Engineer: The target is a DUF2498 domain-containing protein from Alteromonadales.

Target sequence: MTNEKQTITSADLIVVANAQLPEHEDFIEGVKVESVAEQHGVITFKGESFLDGNGLPTAKSMIAFNLYKWLCHHLSSKYTLVD

Starting nanobody sequence: EVKLVESGGGLVQPGGSLRLSCAASGFTFSNYDMGWYRQTPGKQRDLVADINTGGNTIYGDSVKGRFTISRDNTKNTVYLQMNSLKPEDTAVYYCARDDFTRGYLNIYWGQGTQVTVSS

Co-folded model of the target and the binder:
Amino acid sequence: MTNEKQTITSADLIVVANAQLPEHEDFIEGVKVESVAEQHGVITFKGESFLDGNGLPTAKSMIAFNLYKWLCHHLSSKYTLVD
Amino acid sequence: EVKLVESGGGLVQPGGSLRLSCAASGFTFSNYDMGWYRQTPGKQRDLVADINTGGNTIYGDSVKGRFTISRDNTKNTVYLQMNSLKPEDTAVYYCARDDFTRGYLNIYWGQGTQVTVSS
Repeated sequence: MTNEKQTITSADLIVVANAQLPEHEDFIEGVKVESVAEQHGVITFKGESFLDGNGLPTAKSMIAFNLYKWLCHHLSSKYTLVD
Repeated sequence: EVKLVESGGGLVQPGGSLRLSCAASGFTFSNYDMGWYRQTPGKQRDLVADINTGGNTIYGDSVKGRFTISRDNTKNTVYLQMNSLKPEDTAVYYCARDDFTRGYLNIYWGQGTQVTVSS
């Protein structure tokens, strides 16, 4: 049988995501998920991005983006949003 | 205009191989992570493979060891080499561009190419 995804609210998934972020070996202080969205069963995460004053990525931005992508791949296999 | 055009899909027997290509245009290809997802009728899209700008790769569990993602930045093309194909690999395969320029992951999807593994 295929694994079924767990239904979850956006608010609860944000809590889950922020609890898991510090466990990642590349976590840096200040990385925080603020919202989530789902399209075609793929959940994406938005949060602190560390952009500079011109809206351009910094070194911290690249770390944060990789963490949000890791969340996308890791959590999209386990959860689907109900709201 | 961003454009992702998949090719290389088709009908293949179990145990066979296919190579998918995704031709990209309308953006600076080397600045973006690229990926492949797949979808069967009535199901959601699943990660098959992802390749970052530095060439590091991630694979879905069901395809590890059988599929290889690669990229050629001089041709603006991402590839998926699929070996040891099984009937459960039958799906529409979508090329994806991961966009973080707005501070969050936004996935741009191609139109898809059908892969059918059947005797």

Analyst: All structures and binding outcomes here are predictions, with no measurements behind them.

Engineer: Numbering sequentially along each chain, the first step changes binder Asn52 to Asp, Tyr104 to Gln and Ile107 to Lys. What happens?

Analyst: Predicted binding is stronger, and this becomes the baseline. Asp52 grazes target Lys69, Gln104 keeps the tyrosine's contact with target Lys46, and Lys107 rests more fully on target Val42. Binder Asp33, Asp98 and Phe100 gain contacts on the target helix, although Asp98 loses its salt bridge to Lys69. No single replacement can take the credit.

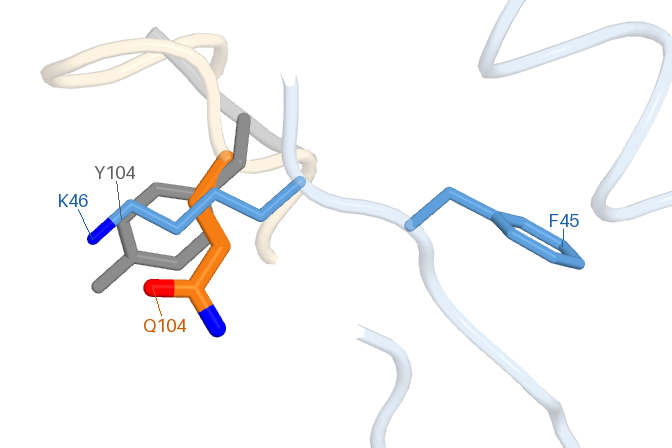
Tyr104 to Gln beside target Phe45 and Lys46, with the old side chain gray, the new orange and the target blue. In every panel, a dashed line is a polar contact in that particular model; the discussion ignores those that don't recur across predictions.

Engineer: What about binder Phe100 to Trp, in CDR3?

Analyst: It is predicted to diminish binding, so Phe100 stays. Phenylalanine lies against target Phe65 and Tyr68, whereas tryptophan keeps only Phe65. The backbone hydrogen bond from binder Gly103 to target Gly47 also disappears, suggesting that the larger ring displaces the loop.

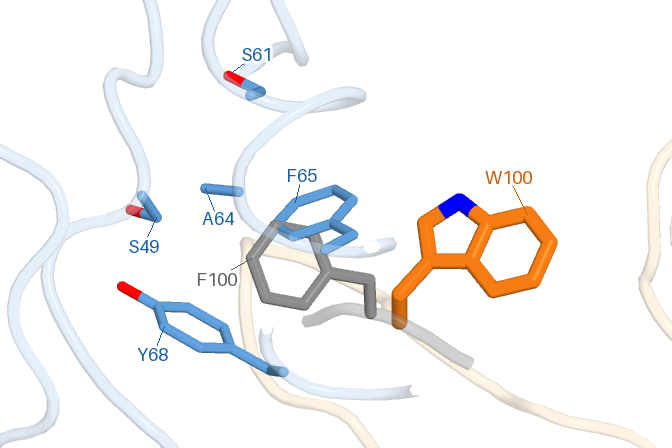
Phe100 to Trp near target Ala64, Phe65 and Tyr68.

Engineer: And binder Phe100 to Leu?

Analyst: Predicted binding is much weaker. Leucine also misses target Tyr68, and binder Leu105 loses its backbone hydrogen bond to target Phe45. This aromatic patch seems to prefer a flat ring of phenylalanine's size.

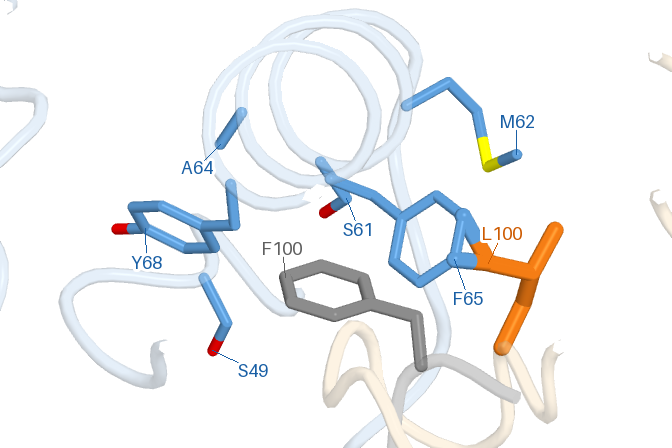
Phe100 to Leu near target Ala64, Phe65 and Tyr68.

Engineer: How do binder Asp33 to Asn, Asp99 to Ser and Arg102 to Gly fare together?

Analyst: They are predicted to diminish binding sharply, and no reliable pose emerges. In the baseline, Asp33 in CDR1 forms a salt bridge with target Lys69, while the other two only skim the target. Losing that charge pair is a plausible cause, though this step cannot isolate it.

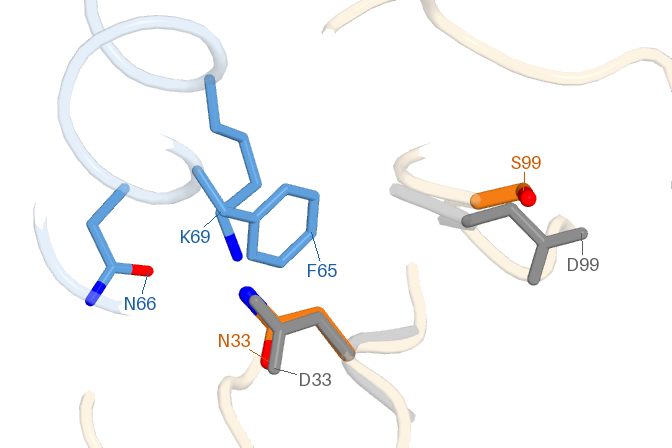
Asp33 to Asn and Asp99 to Ser, overlaid on the baseline pose, with target Phe65, Asn66 and Lys69.

Engineer: Next come binder Asp50 to Leu, Gln104 to Glu and Leu105 to Val.

Analyst: Predicted binding is far weaker, with the binder's placement uncertain. Leucine cannot reproduce Asp50's salt bridge to target Lys69, and valine may be too short for Leu105's site among target Thr44, Phe65 and Cys72. Any attraction between Glu104 and target Lys46 apparently fails to compensate.

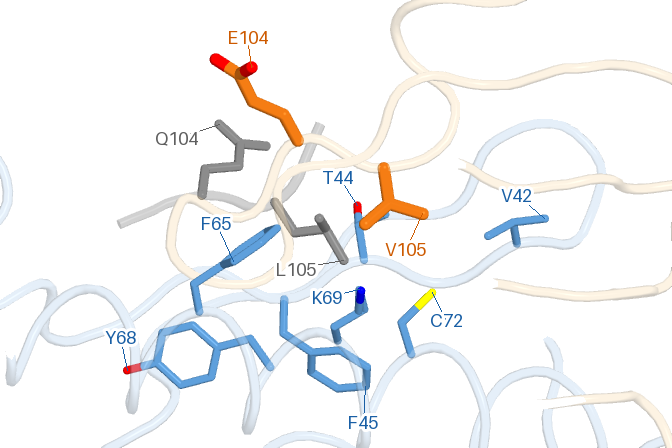
Leu105 to Val and Gln104 to Glu, overlaid on the baseline pose, with target Thr44, Phe45, Phe65 and Cys72.

Engineer: What does binder Asp50 to Ser do alone?

Analyst: It greatly weakens predicted binding and leaves no dependable pose. This CDR2 aspartate pairs with target Lys69 and leans on target His73. Serine is polar but shorter and neutral, so polarity alone appears insufficient.

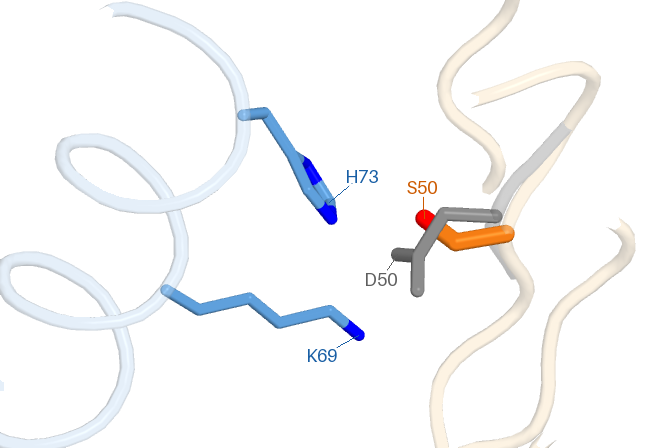
Asp50 to Ser beside target Lys69 and His73.

Engineer: And binder Ile58 to Glu with Asn106 to Ser?

Analyst: The pair is predicted to boost binding and joins the baseline. Where isoleucine only brushes target His73, Glu58 lies against it and forms a hydrogen bond. Ser106 gains a faint contact with target Thr44. The new bond is the likelier explanation, but the replacements are not tested separately.

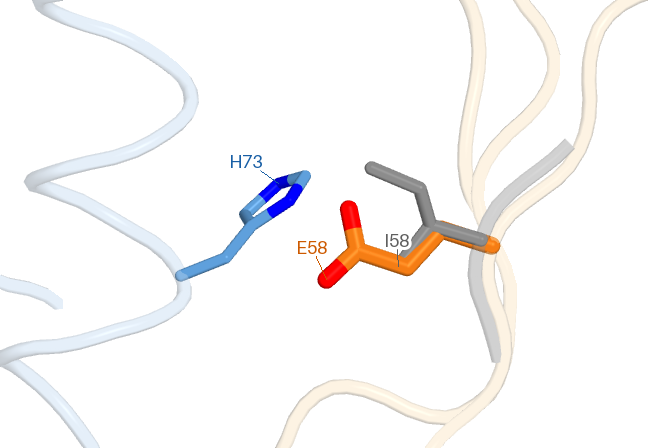
Ile58 to Glu beside target His73.

Engineer: What follows from binder Asp52 to Tyr and Asp98 to Tyr?

Analyst: Much weaker predicted binding, without a trustworthy pose. Both aspartates sit at the edge of contact with target Lys69. Two tyrosines may crowd that lysine or remove helpful negative charge around it.

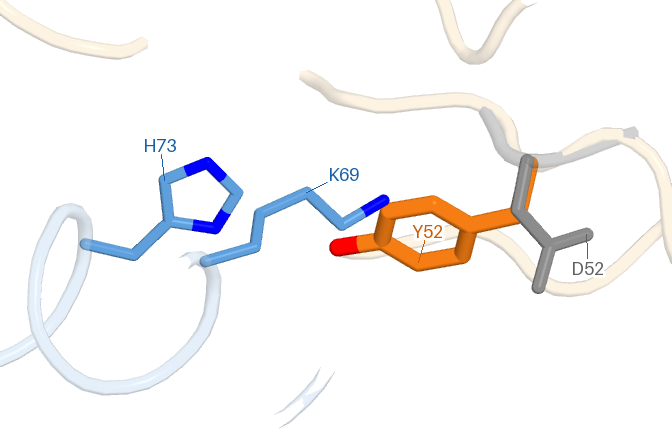
Asp52 to Tyr, overlaid on the baseline pose, with target Lys69 and His73.

Engineer: How about binder Asp50 to Tyr?

Analyst: Predicted binding falls steeply, and the pose is again uncertain. A ring could in principle stack on target His73, but it cannot supply the salt bridge to target Lys69. Small and large neutral replacements both lose here, which points to the charge.

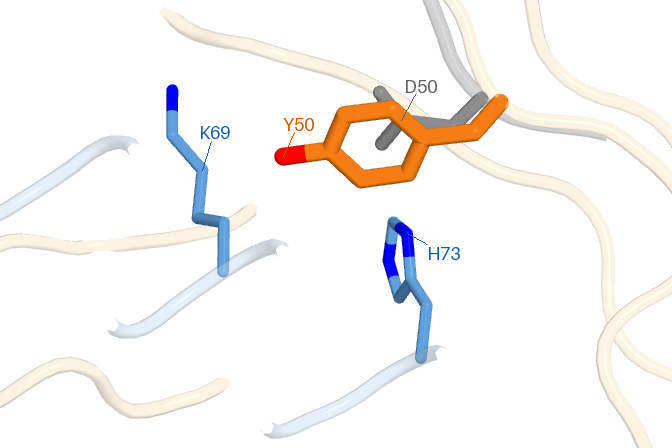
Asp50 to Tyr beside target Lys69 and His73.

Engineer: The next step combines binder Glu58 to Asn, Gly103 to Tyr and Ser106 to Leu.

Analyst: That is predicted to diminish binding greatly, with no convincing placement. It removes the glutamate that bonds to target His73 and adds bulk near target Gly47 and Thr44. The contacts cannot tell us which matters most.

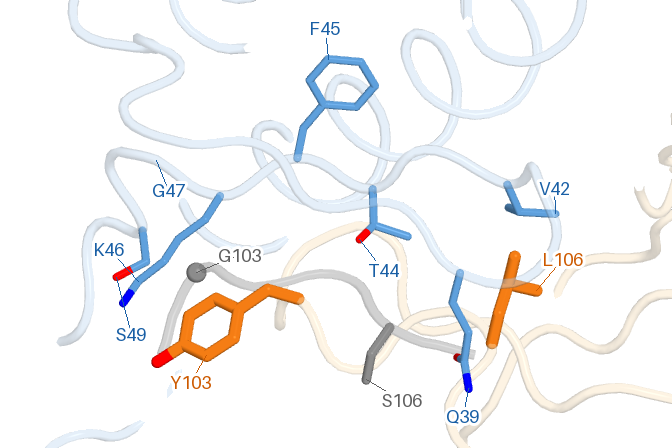
Gly103 to Tyr and Ser106 to Leu, overlaid on the baseline pose, with target Thr44, Lys46 and Gly47.

Engineer: What about binder Asp33 to Tyr by itself?

Analyst: Predicted binding is far weaker, and no reliable complex results. Tyrosine gives up the salt bridge to target Lys69, although its bulk could also be responsible.

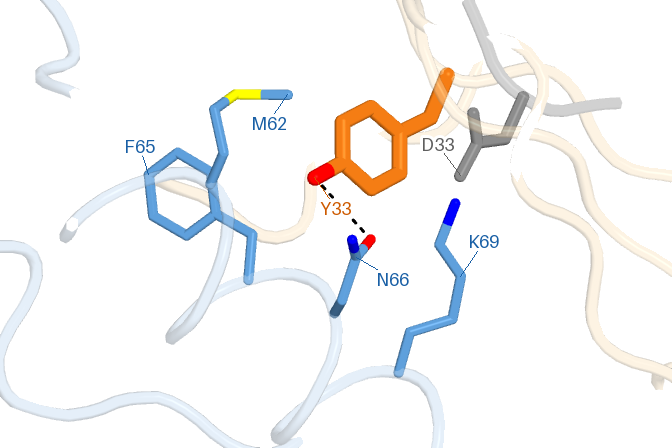
Asp33 to Tyr among target Met62, Phe65, Asn66 and Lys69.

Engineer: And binder Asp33 to Gly?

Analyst: This too is predicted to diminish binding sharply. Glycine makes no lasting contact with the target. Since it cannot crowd anything, the missing charge pair with target Lys69 is the simplest explanation for both replacements.

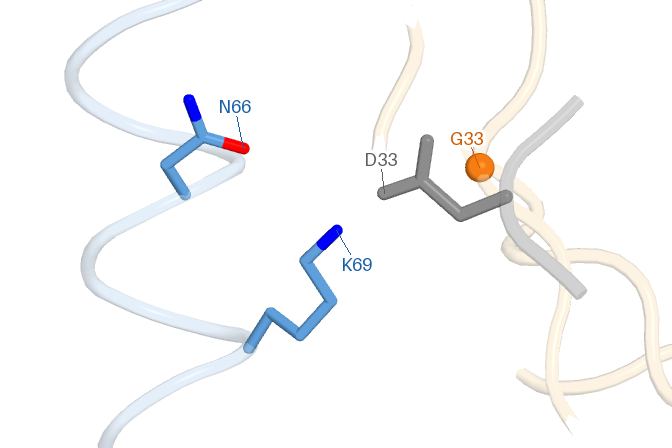
Asp33 to Gly beside target Asn66 and Lys69.

Engineer: What does binder Asp99 to Ser do on its own?

Analyst: Predicted binding is stronger, and Ser99 enters the baseline. The aspartate has no steady partner, and serine only grazes target Phe65. However, binder Asp98 now meets Phe65, and binder Phe100 adds target Ser49 and Ala64, while binder Leu105 loses a hydrogen bond to target Thr44. The benefit is probably indirect, through how the loop settles.

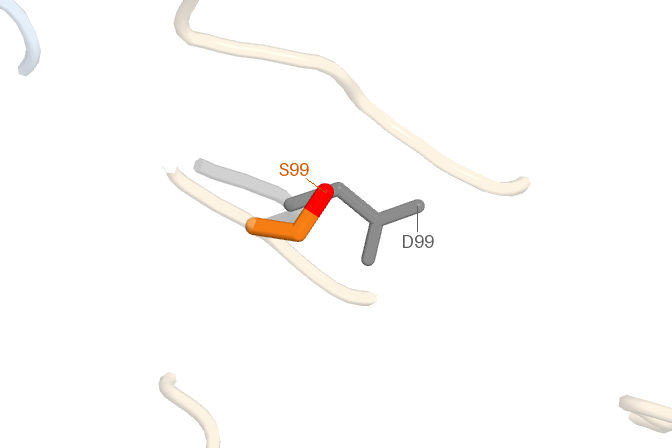
Asp99 to Ser, with no target residue near enough to draw.

Engineer: How does binder Gly103 to Trp fare?

Analyst: Binding is predicted to be much weaker. Tryptophan reaches target Lys46, Ser49 and Leu51, but the backbone hydrogen bond to target Gly47 is lost, and binder Asp33 and Asp98 come away from target Phe65. The added surface seems a poor trade for glycine's close backbone approach.

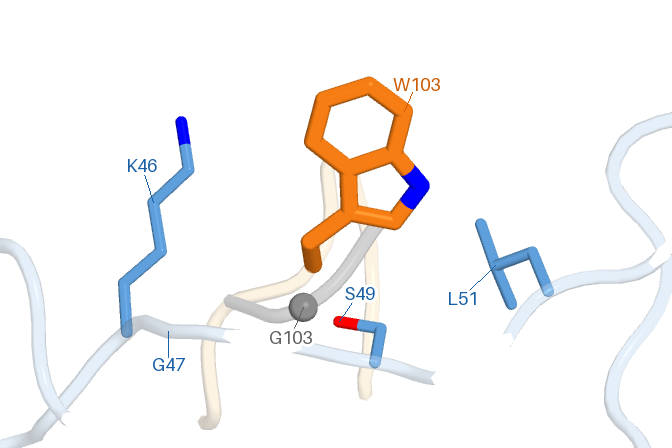
Gly103 to Trp beside target Lys46, Gly47, Ser49 and Leu51.

Engineer: And binder Gly103 to Ser with Leu105 to Asp?

Analyst: Predicted binding drops heavily, leaving the pose unresolved. Both original residues bond to the target strand through their backbones, and Leu105 also occupies a largely nonpolar site by target Phe65 and Cys72. Burying a charge there is probably costly, though Ser103 may contribute.

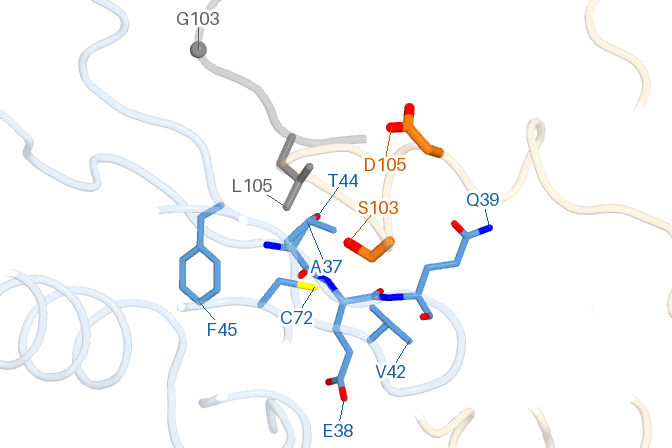
Leu105 to Asp and Gly103 to Ser, overlaid on the baseline pose, with target Thr44, Phe45 and Cys72.

Engineer: What about binder Asp33 to Thr, Asp98 to Glu and Leu105 to Ile?

Analyst: Together they give far weaker predicted binding and no dependable pose. Threonine lacks the charge for target Lys69, glutamate lengthens a side chain lying against target Phe65, and isoleucine branches closer to the backbone that bonds to target Phe45. Any of these could contribute.

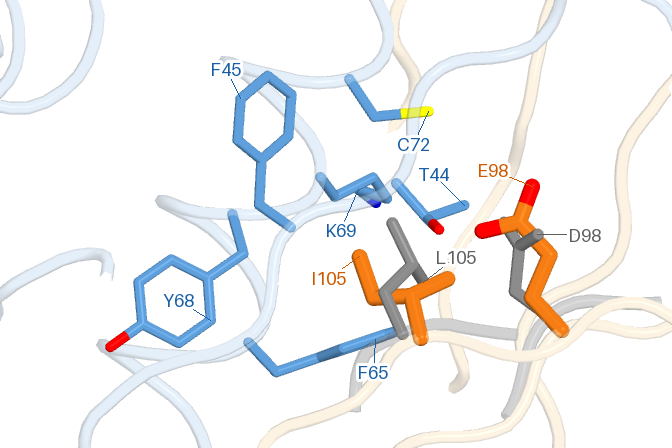
Leu105 to Ile and Asp98 to Glu near target Phe45, Phe65, Lys69 and Cys72.

Engineer: Next are binder Asp33 to Phe, Arg102 to Gly and Gly103 to Asp.

Analyst: They are predicted to diminish binding greatly, and the binder shifts. Phe33 lies against target Met62, Phe65 and Asn66, but this position's salt bridge is gone, as is position 103's bond to target Gly47. The new packing apparently cannot replace those polar anchors.

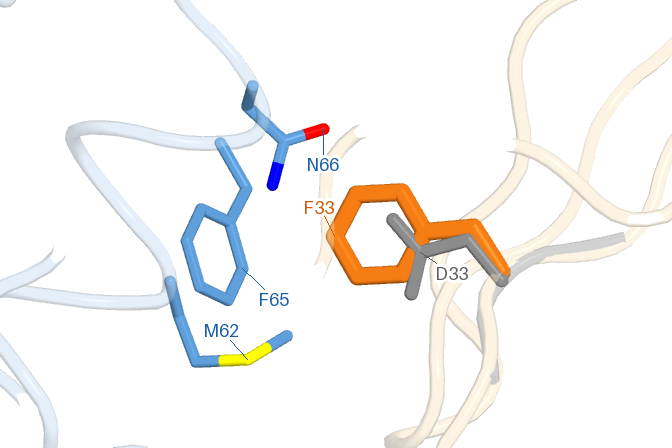
Asp33 to Phe, with the old binder overlaid on the new pose, beside target Met62, Phe65 and Asn66.

Engineer: And binder Asp33 to Asn with Arg102 to Gly?

Analyst: Predicted binding is much weaker, so the baseline stands. Asn33 still touches target Phe65 but loses the salt bridge to target Lys69, while Gly102 skims the same residues as arginine. That again implicates the charge at position 33, although the Arg102 replacement is never tested alone.

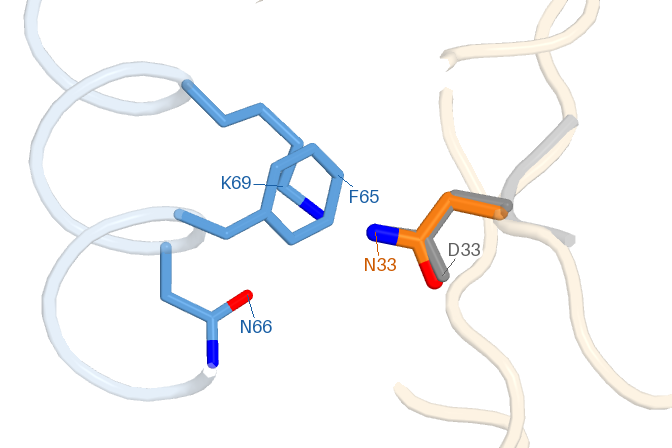
Asp33 to Asn beside target Phe65, Asn66 and Lys69.

Engineer: Which design is best overall?

Analyst: The one carrying Asp52, Glu58, Ser99, Gln104, Ser106 and Lys107. Its predicted binding is far stronger than the starting nanobody's, and its interface is modelled with confidence.

Final sequence: EVKLVESGGGLVQPGGSLRLSCAASGFTFSNYDMGWYRQTPGKQRDLVADIDTGGNTEYGDSVKGRFTISRDNTKNTVYLQMNSLKPEDTAVYYCARDSFTRGQLSKYWGQGTQVTVSS

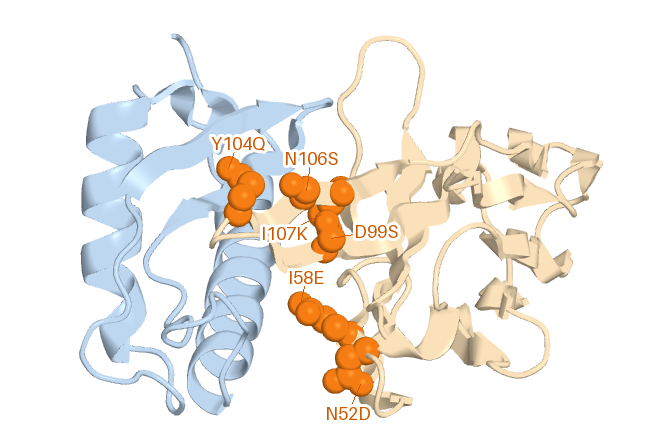
The final complex, with the target pale blue, the binder pale orange and the changed side chains as orange spheres.

Engineer: So what does this target want from a binder?

Analyst: The predictions favor aspartates at binder positions 33 and 50, both paired with target Lys69, and probably a glutamate at 58 for target His73. In CDR3, they favor Phe100 against target Phe65 and Tyr68, serine at 99, and Gly103 and Leu105 bonding to the backbone of target Gly47 and Phe45, with the leucine tucked between strand and helix. Binder framework residues Tyr37, Gln44, Arg45 and Trp109 cover target His40 to Val42, though no step varies them. The changes to avoid are neutralizing either anchoring aspartate, swapping Phe100 for a larger ring or an aliphatic chain, and adding bulk at 103. Replacing Leu105 also looks risky, on evidence from combined replacements only.